Q: Which surface of the target does this binder cover? The target is a DUF2188 domain-containing protein from Bradyrhizobium: MPAYVASYDLKETKPDPHPTFLKQAAAQGWKLWILSSNNVRYRLPNTTLIGTFDNLAVAEARLEAARLATENEMGRNVTTSKWIVAEYGPTRFNSDERQSA
The starting design is an 80-residue minibinder: SDADLIALLNPFLGRFDGSAARRSGSSDAYAEAFGRMSDRRFVTTMLRILRRLLERASPEDAEYYRRMLANYEEAERELQ

A: Mainly the target helix from A57 to M74 and its flanking loops, where alanines, V58 and L68 lie among charged side chains. Every structure and outcome here is computed, not measured. Each trial makes one or more swaps in the incumbent, the best binder so far.

Q: How does F12L fare against the starting design?

A: It is predicted to fare better and becomes the incumbent. In helix 1, leucine rests against the target's L68, A69 and N72, just as phenylalanine does. The smaller side chain may fit more comfortably, but the contacts don't explain the gain.

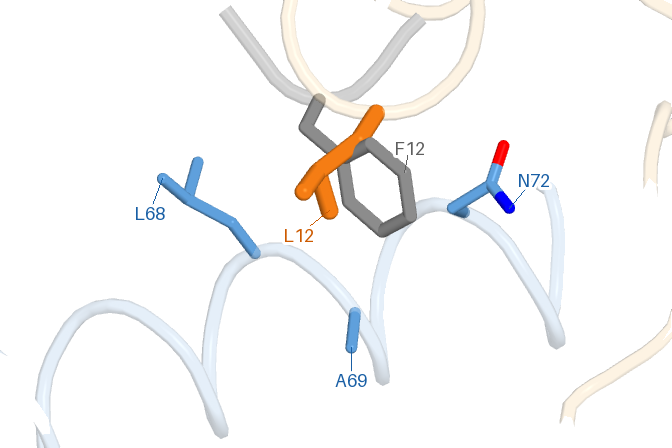
F12L beside target L68, A69 and N72, with the old side chain gray, the new one orange and target residues blue. In every panel, a dashed line is a polar contact in that particular model; the text follows the consensus of the predictions, so the two can differ.

Q: Should I worry about S27E+N71D, or welcome it?

A: Worry: predicted binding is far worse, so the incumbent stays. Binder S27 grazes target K23, Q24 and E73, and binder N71 grazes target A57 and E60. The variant cannot be placed reliably; perhaps the nearby glutamates repel the added acids.

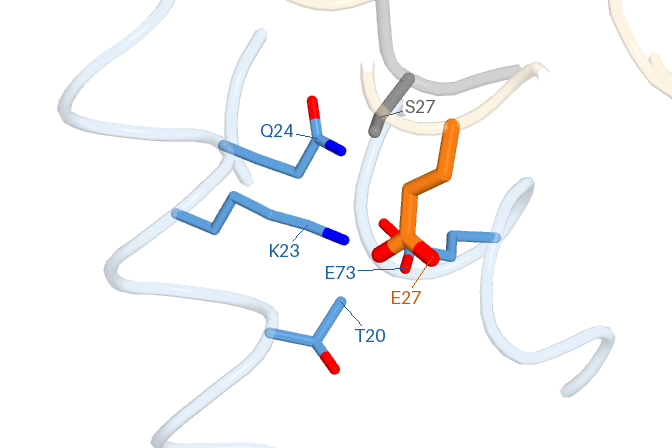
S27E overlaid on the earlier pose, with target T20, K23, Q24 and E73.

Q: Consider L12F+S26A+N71R+L79M. Does it raise, lower or preserve binding?

A: It roughly preserves predicted binding and is not kept. Binder R71 forms salt bridges with target E60 and E64, but F12 lacks leucine's contact with target A69, and M79 only brushes target D54, where leucine packs. Position 26 has no steady contact either way. Gains and losses may cancel.

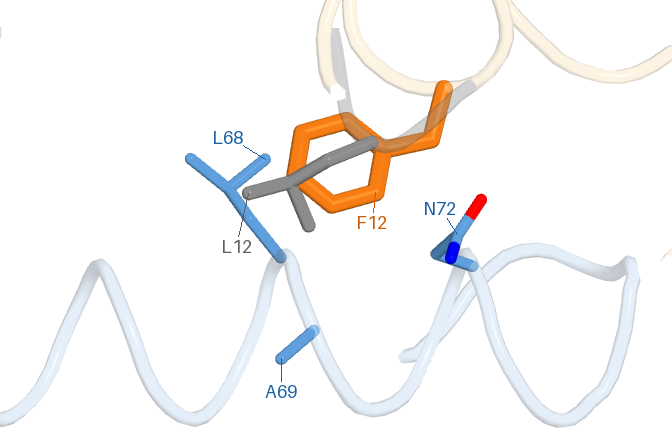
L12F with target L68, A69 and N72.

Q: Does M68H make the binder stickier?

A: No, it is predicted to be less sticky. The helix 4 methionine lies against target L68, whereas histidine meets target E64. Giving up a hydrophobic pairing plausibly accounts for the drop.

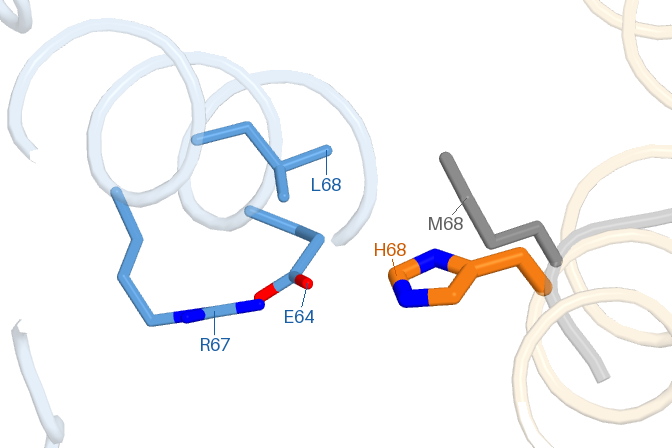
M68H with target E64, R67 and L68.

Q: Does A20E+S24R+I49L+N71L lose affinity?

A: No, it gains greatly in predicted affinity and becomes the incumbent. Binder L71 covers target A57, E60 and A61, a patch asparagine hardly reaches; exposed alanines generally suit a nonpolar partner. Position 24 goes from skimming target N72 to leaning on target E73, and binder R23 gains a backbone hydrogen bond to target N72. Positions 20 and 49 make no steady contact. No single swap can take the credit.

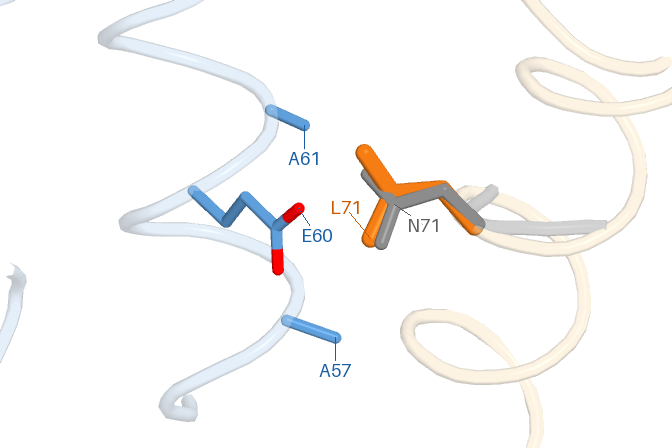
N71L with target A57, E60 and A61.

Q: How does F16V+F34P+Y64I+E78Q compare with that incumbent?

A: It is predicted to fare far worse, in a different pose. Binder position 16 leaves target E71 and the G75–N77 loop, while positions 34, 64 and 78 lose hydrogen bonds to target R62, E64 and N55, respectively. Proline may distort helix 2, though its effect isn't isolated.

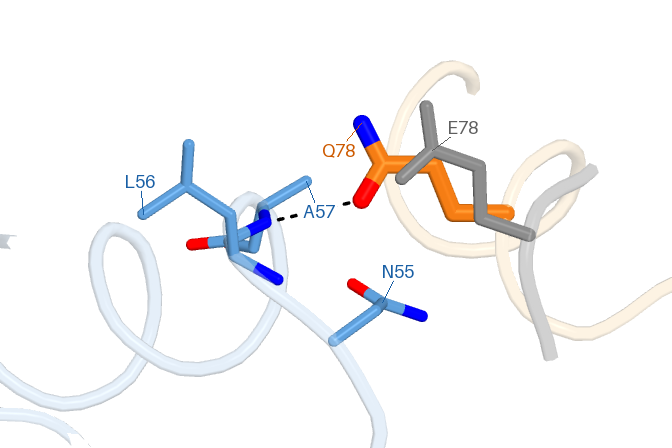
E78Q with target N55, L56 and A57.

Q: Is Y72W cause for concern or for hope?

A: Concern: modelled binding is far weaker. Tryptophan keeps tyrosine's contact with target A61 and adds target E64, but its helix 4 neighbours M68 and L71 lose their hold on target E64 and A57, respectively. The larger ring may unsettle the helix's fit.

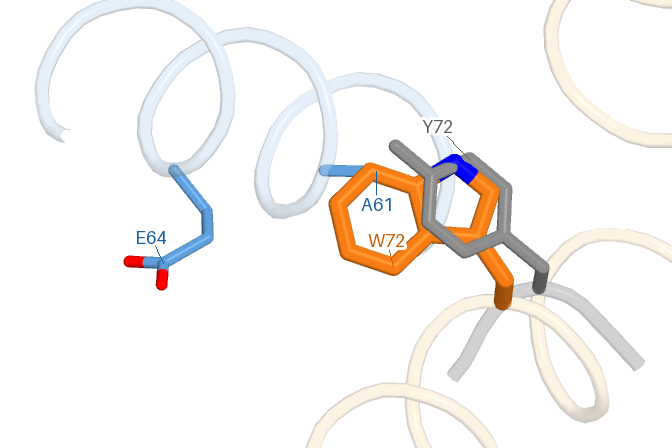
Y72W with target A61 and E64.

Q: Does F16R+D39R+F42W+L79M raise, lower or preserve binding?

A: It sharply lowers predicted binding, leaving no trustworthy pose. In the incumbent, D39 forms a salt bridge with target R62, F42 lies against that same arginine, and F16 and L79 touch the target's flanking loops. Reversing the charge at 39 could cause repulsion, but any of the swaps may contribute.

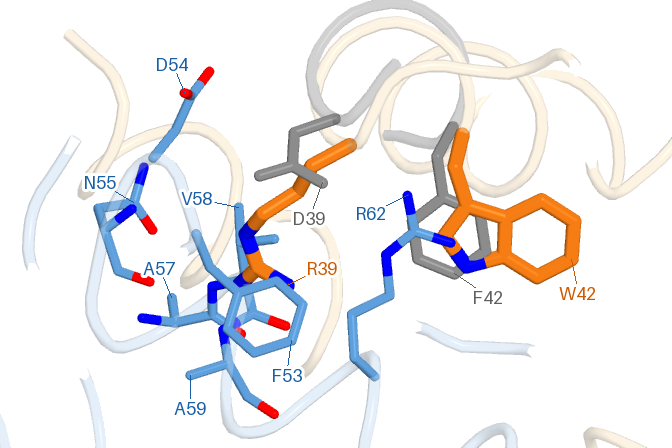
D39R+F42W overlaid on the earlier pose, with target residues including D54, V58 and R62.

Q: Does Y30F make the binder stickier?

A: Yes, it is predicted to be stickier and is carried forward. This helix 2 ring keeps its contact with target A69 and adds target A65. Without the hydroxyl, it probably suits those small nonpolar residues better.

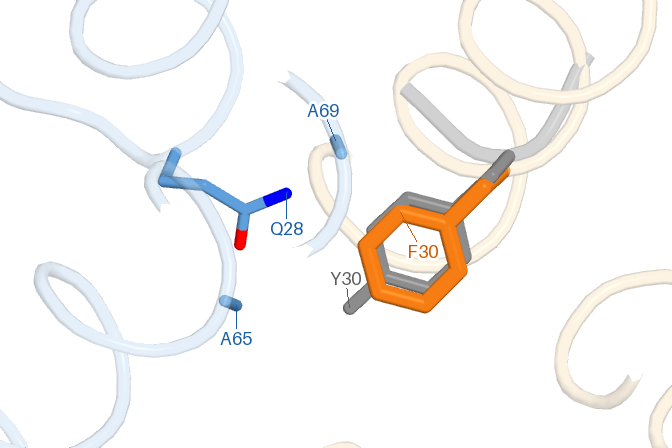
Y30F with target Q28, A65 and A69.

Q: Does G35Y lose affinity?

A: Yes, predicted affinity falls steeply. The helix 2 glycine sits at the edge of contact with target A27, Q28 and R62. Tyrosine presses on target A27, while binder R23 loses its hydrogen bonds to target N72. Added bulk may shift the binder.

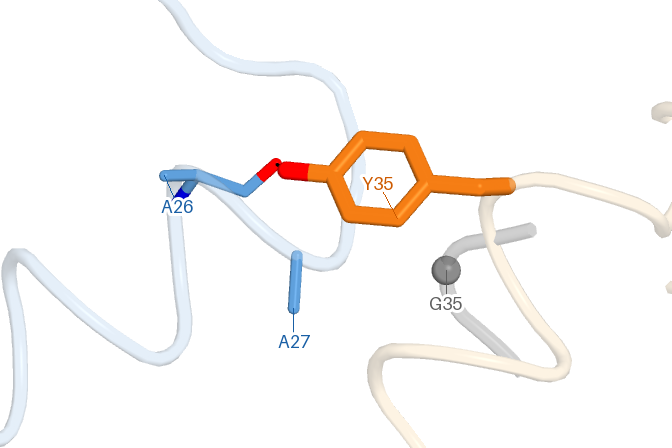
G35Y with target A26 and A27, the old binder overlaid on the new pose.

Q: How does L12Y+F16L fare?

A: Worse, in the prediction. Binder position 12 gives up target L68, A69 and N72 and merely grazes target E71. L16 keeps none of phenylalanine's steady contacts, suggesting that this end of the interface loosens.

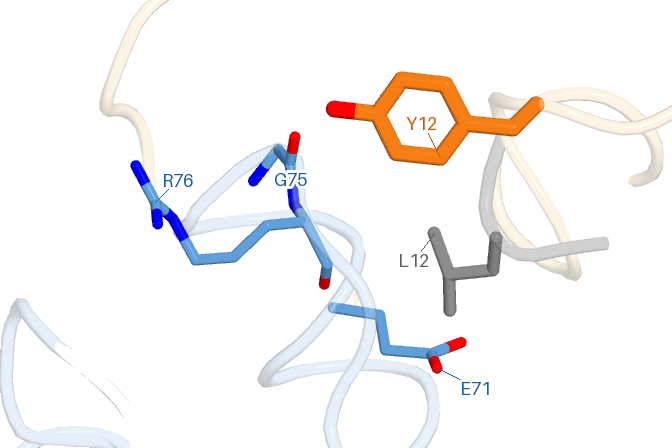
L12Y with target E71, G75 and R76, the old binder overlaid on the new pose.

Q: Should V43M worry me or encourage me?

A: It should worry you: binding is predicted to worsen greatly. The helix 3 valine lightly touches target V58, whereas methionine makes no steady contact, and binder A75 also loses target V58. The longer chain may disturb local packing, though these small changes hardly explain so large a drop.

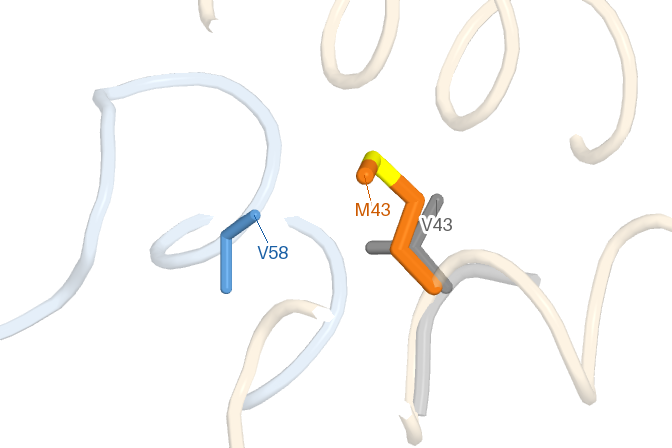
V43M with target V58.

Q: Consider S27T+R40Q+E74D+A75T. Does binding rise, fall or hold?

A: Predicted binding falls a long way. Binder T27 loses serine's hydrogen bond to the backbone of target A69, and the shorter D74 no longer reaches target A57. Binder T75 loses alanine's contact with target V58 and its backbone hydrogen bond to target N55. Position 40 still brushes target D54. Branched threonine may fit these close approaches poorly, but the swaps aren't separated.

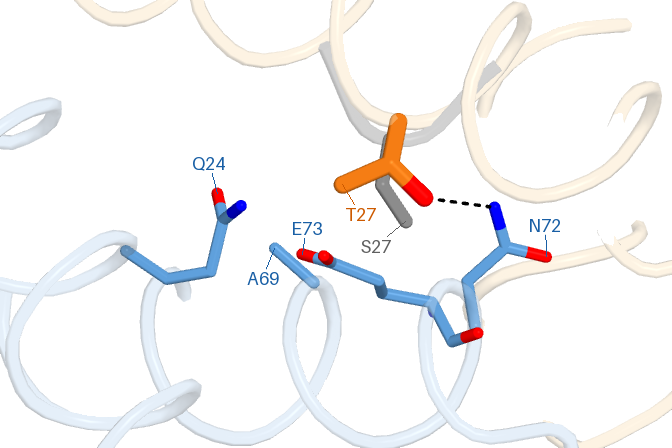
S27T with target Q24, A69, N72 and E73.

Q: Is the binder stickier with R15A+G18T?

A: Yes, it is modelled as stickier and becomes the incumbent. Neither loop position contacts the target steadily, before or after. Nearby, binder F16 trades target N77 for N72, and binder R23 gains a hydrogen bond to the backbone of target E73. The benefit may be indirect, through the loop's shape.

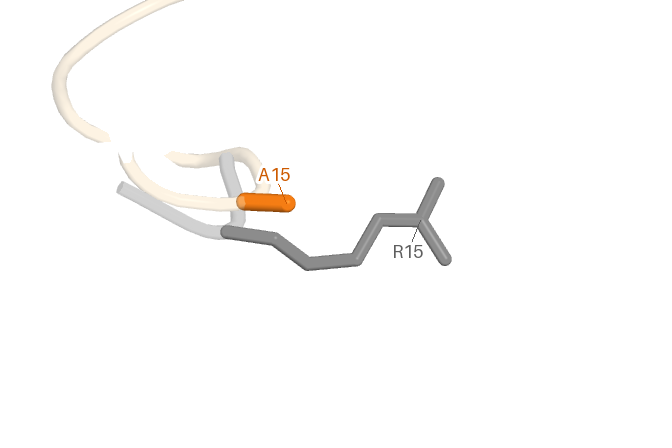
R15A, with no target residue close enough to draw.

Q: Does L12F+T18V+S27G+L79M lose affinity?

A: Yes, much of its predicted affinity is lost. Binder positions 12 and 27 lose all steady contact, and F16 comes away from target E71, G75 and R76. Position 18 stays off the interface, and M79 keeps target D54. Glycine removes serine's hydroxyl and may weaken helix 2, which could be part of the cause.

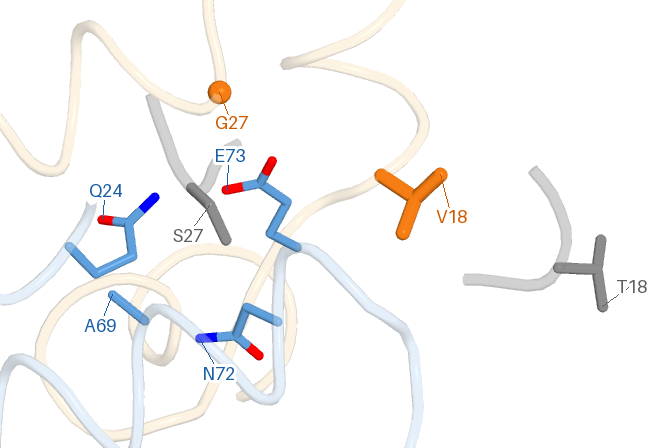
S27G+T18V with target Q24, A69, N72 and E73.

Q: How does A75Y fare against the incumbent?

A: It is predicted to fare far worse, with no dependable placement. This helix 4 alanine nestles against target A57 and V58, its backbone hydrogen-bonded to target N55. There is probably no room for a ring.

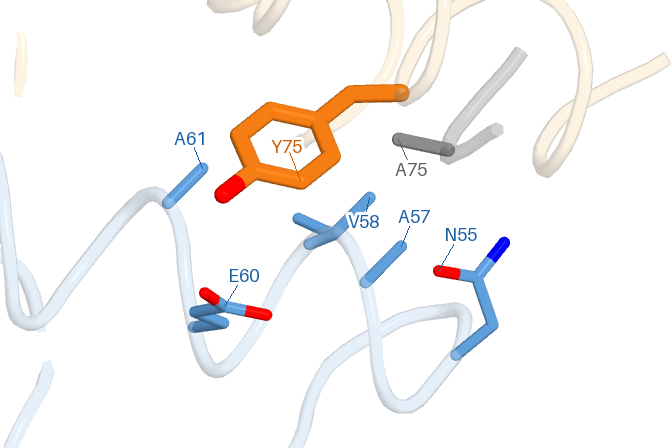
A75Y with target N55, A57, V58, E60 and A61.

Q: Which design is best overall?

A: The one carrying F12L+R15A+G18T+A20E+S24R+Y30F+I49L+N71L, predicted to bind far better than the start, with a confidently modelled interface: SDADLIALLNPLLGAFDTSEARRRGSSDAFAEAFGRMSDRRFVTTMLRLLRRLLERASPEDAEYYRRMLALYEEAERELQ

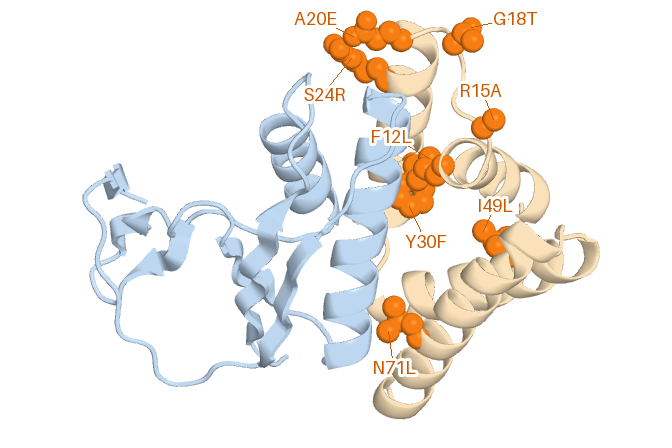
The final complex, with the target pale blue, the binder pale orange and side chains that differ from the start as orange spheres.

Q: What does this target want from a binder?

A: The predictions favor nonpolar side chains along the target helix: binder L12 on target L68 and A69, F30 on target A65, and L71 on target A57 and A61, with aromatic F16 against the following target loop. They also favor keeping the polar anchors: binder D39 and the backbones of F34 and M37 at target R62, and binder R23, R24 and S27 around target N72 and E73. Support for F16, L71 and the anchors comes from contacts and combined swaps, so their individual worth is less certain.

The predictions disfavor extra bulk at binder G35, V43, Y72 and A75, and histidine in place of M68. More tentatively, they argue against acids at binder positions 27 and 71, and against a positive charge at 39, facing target R62.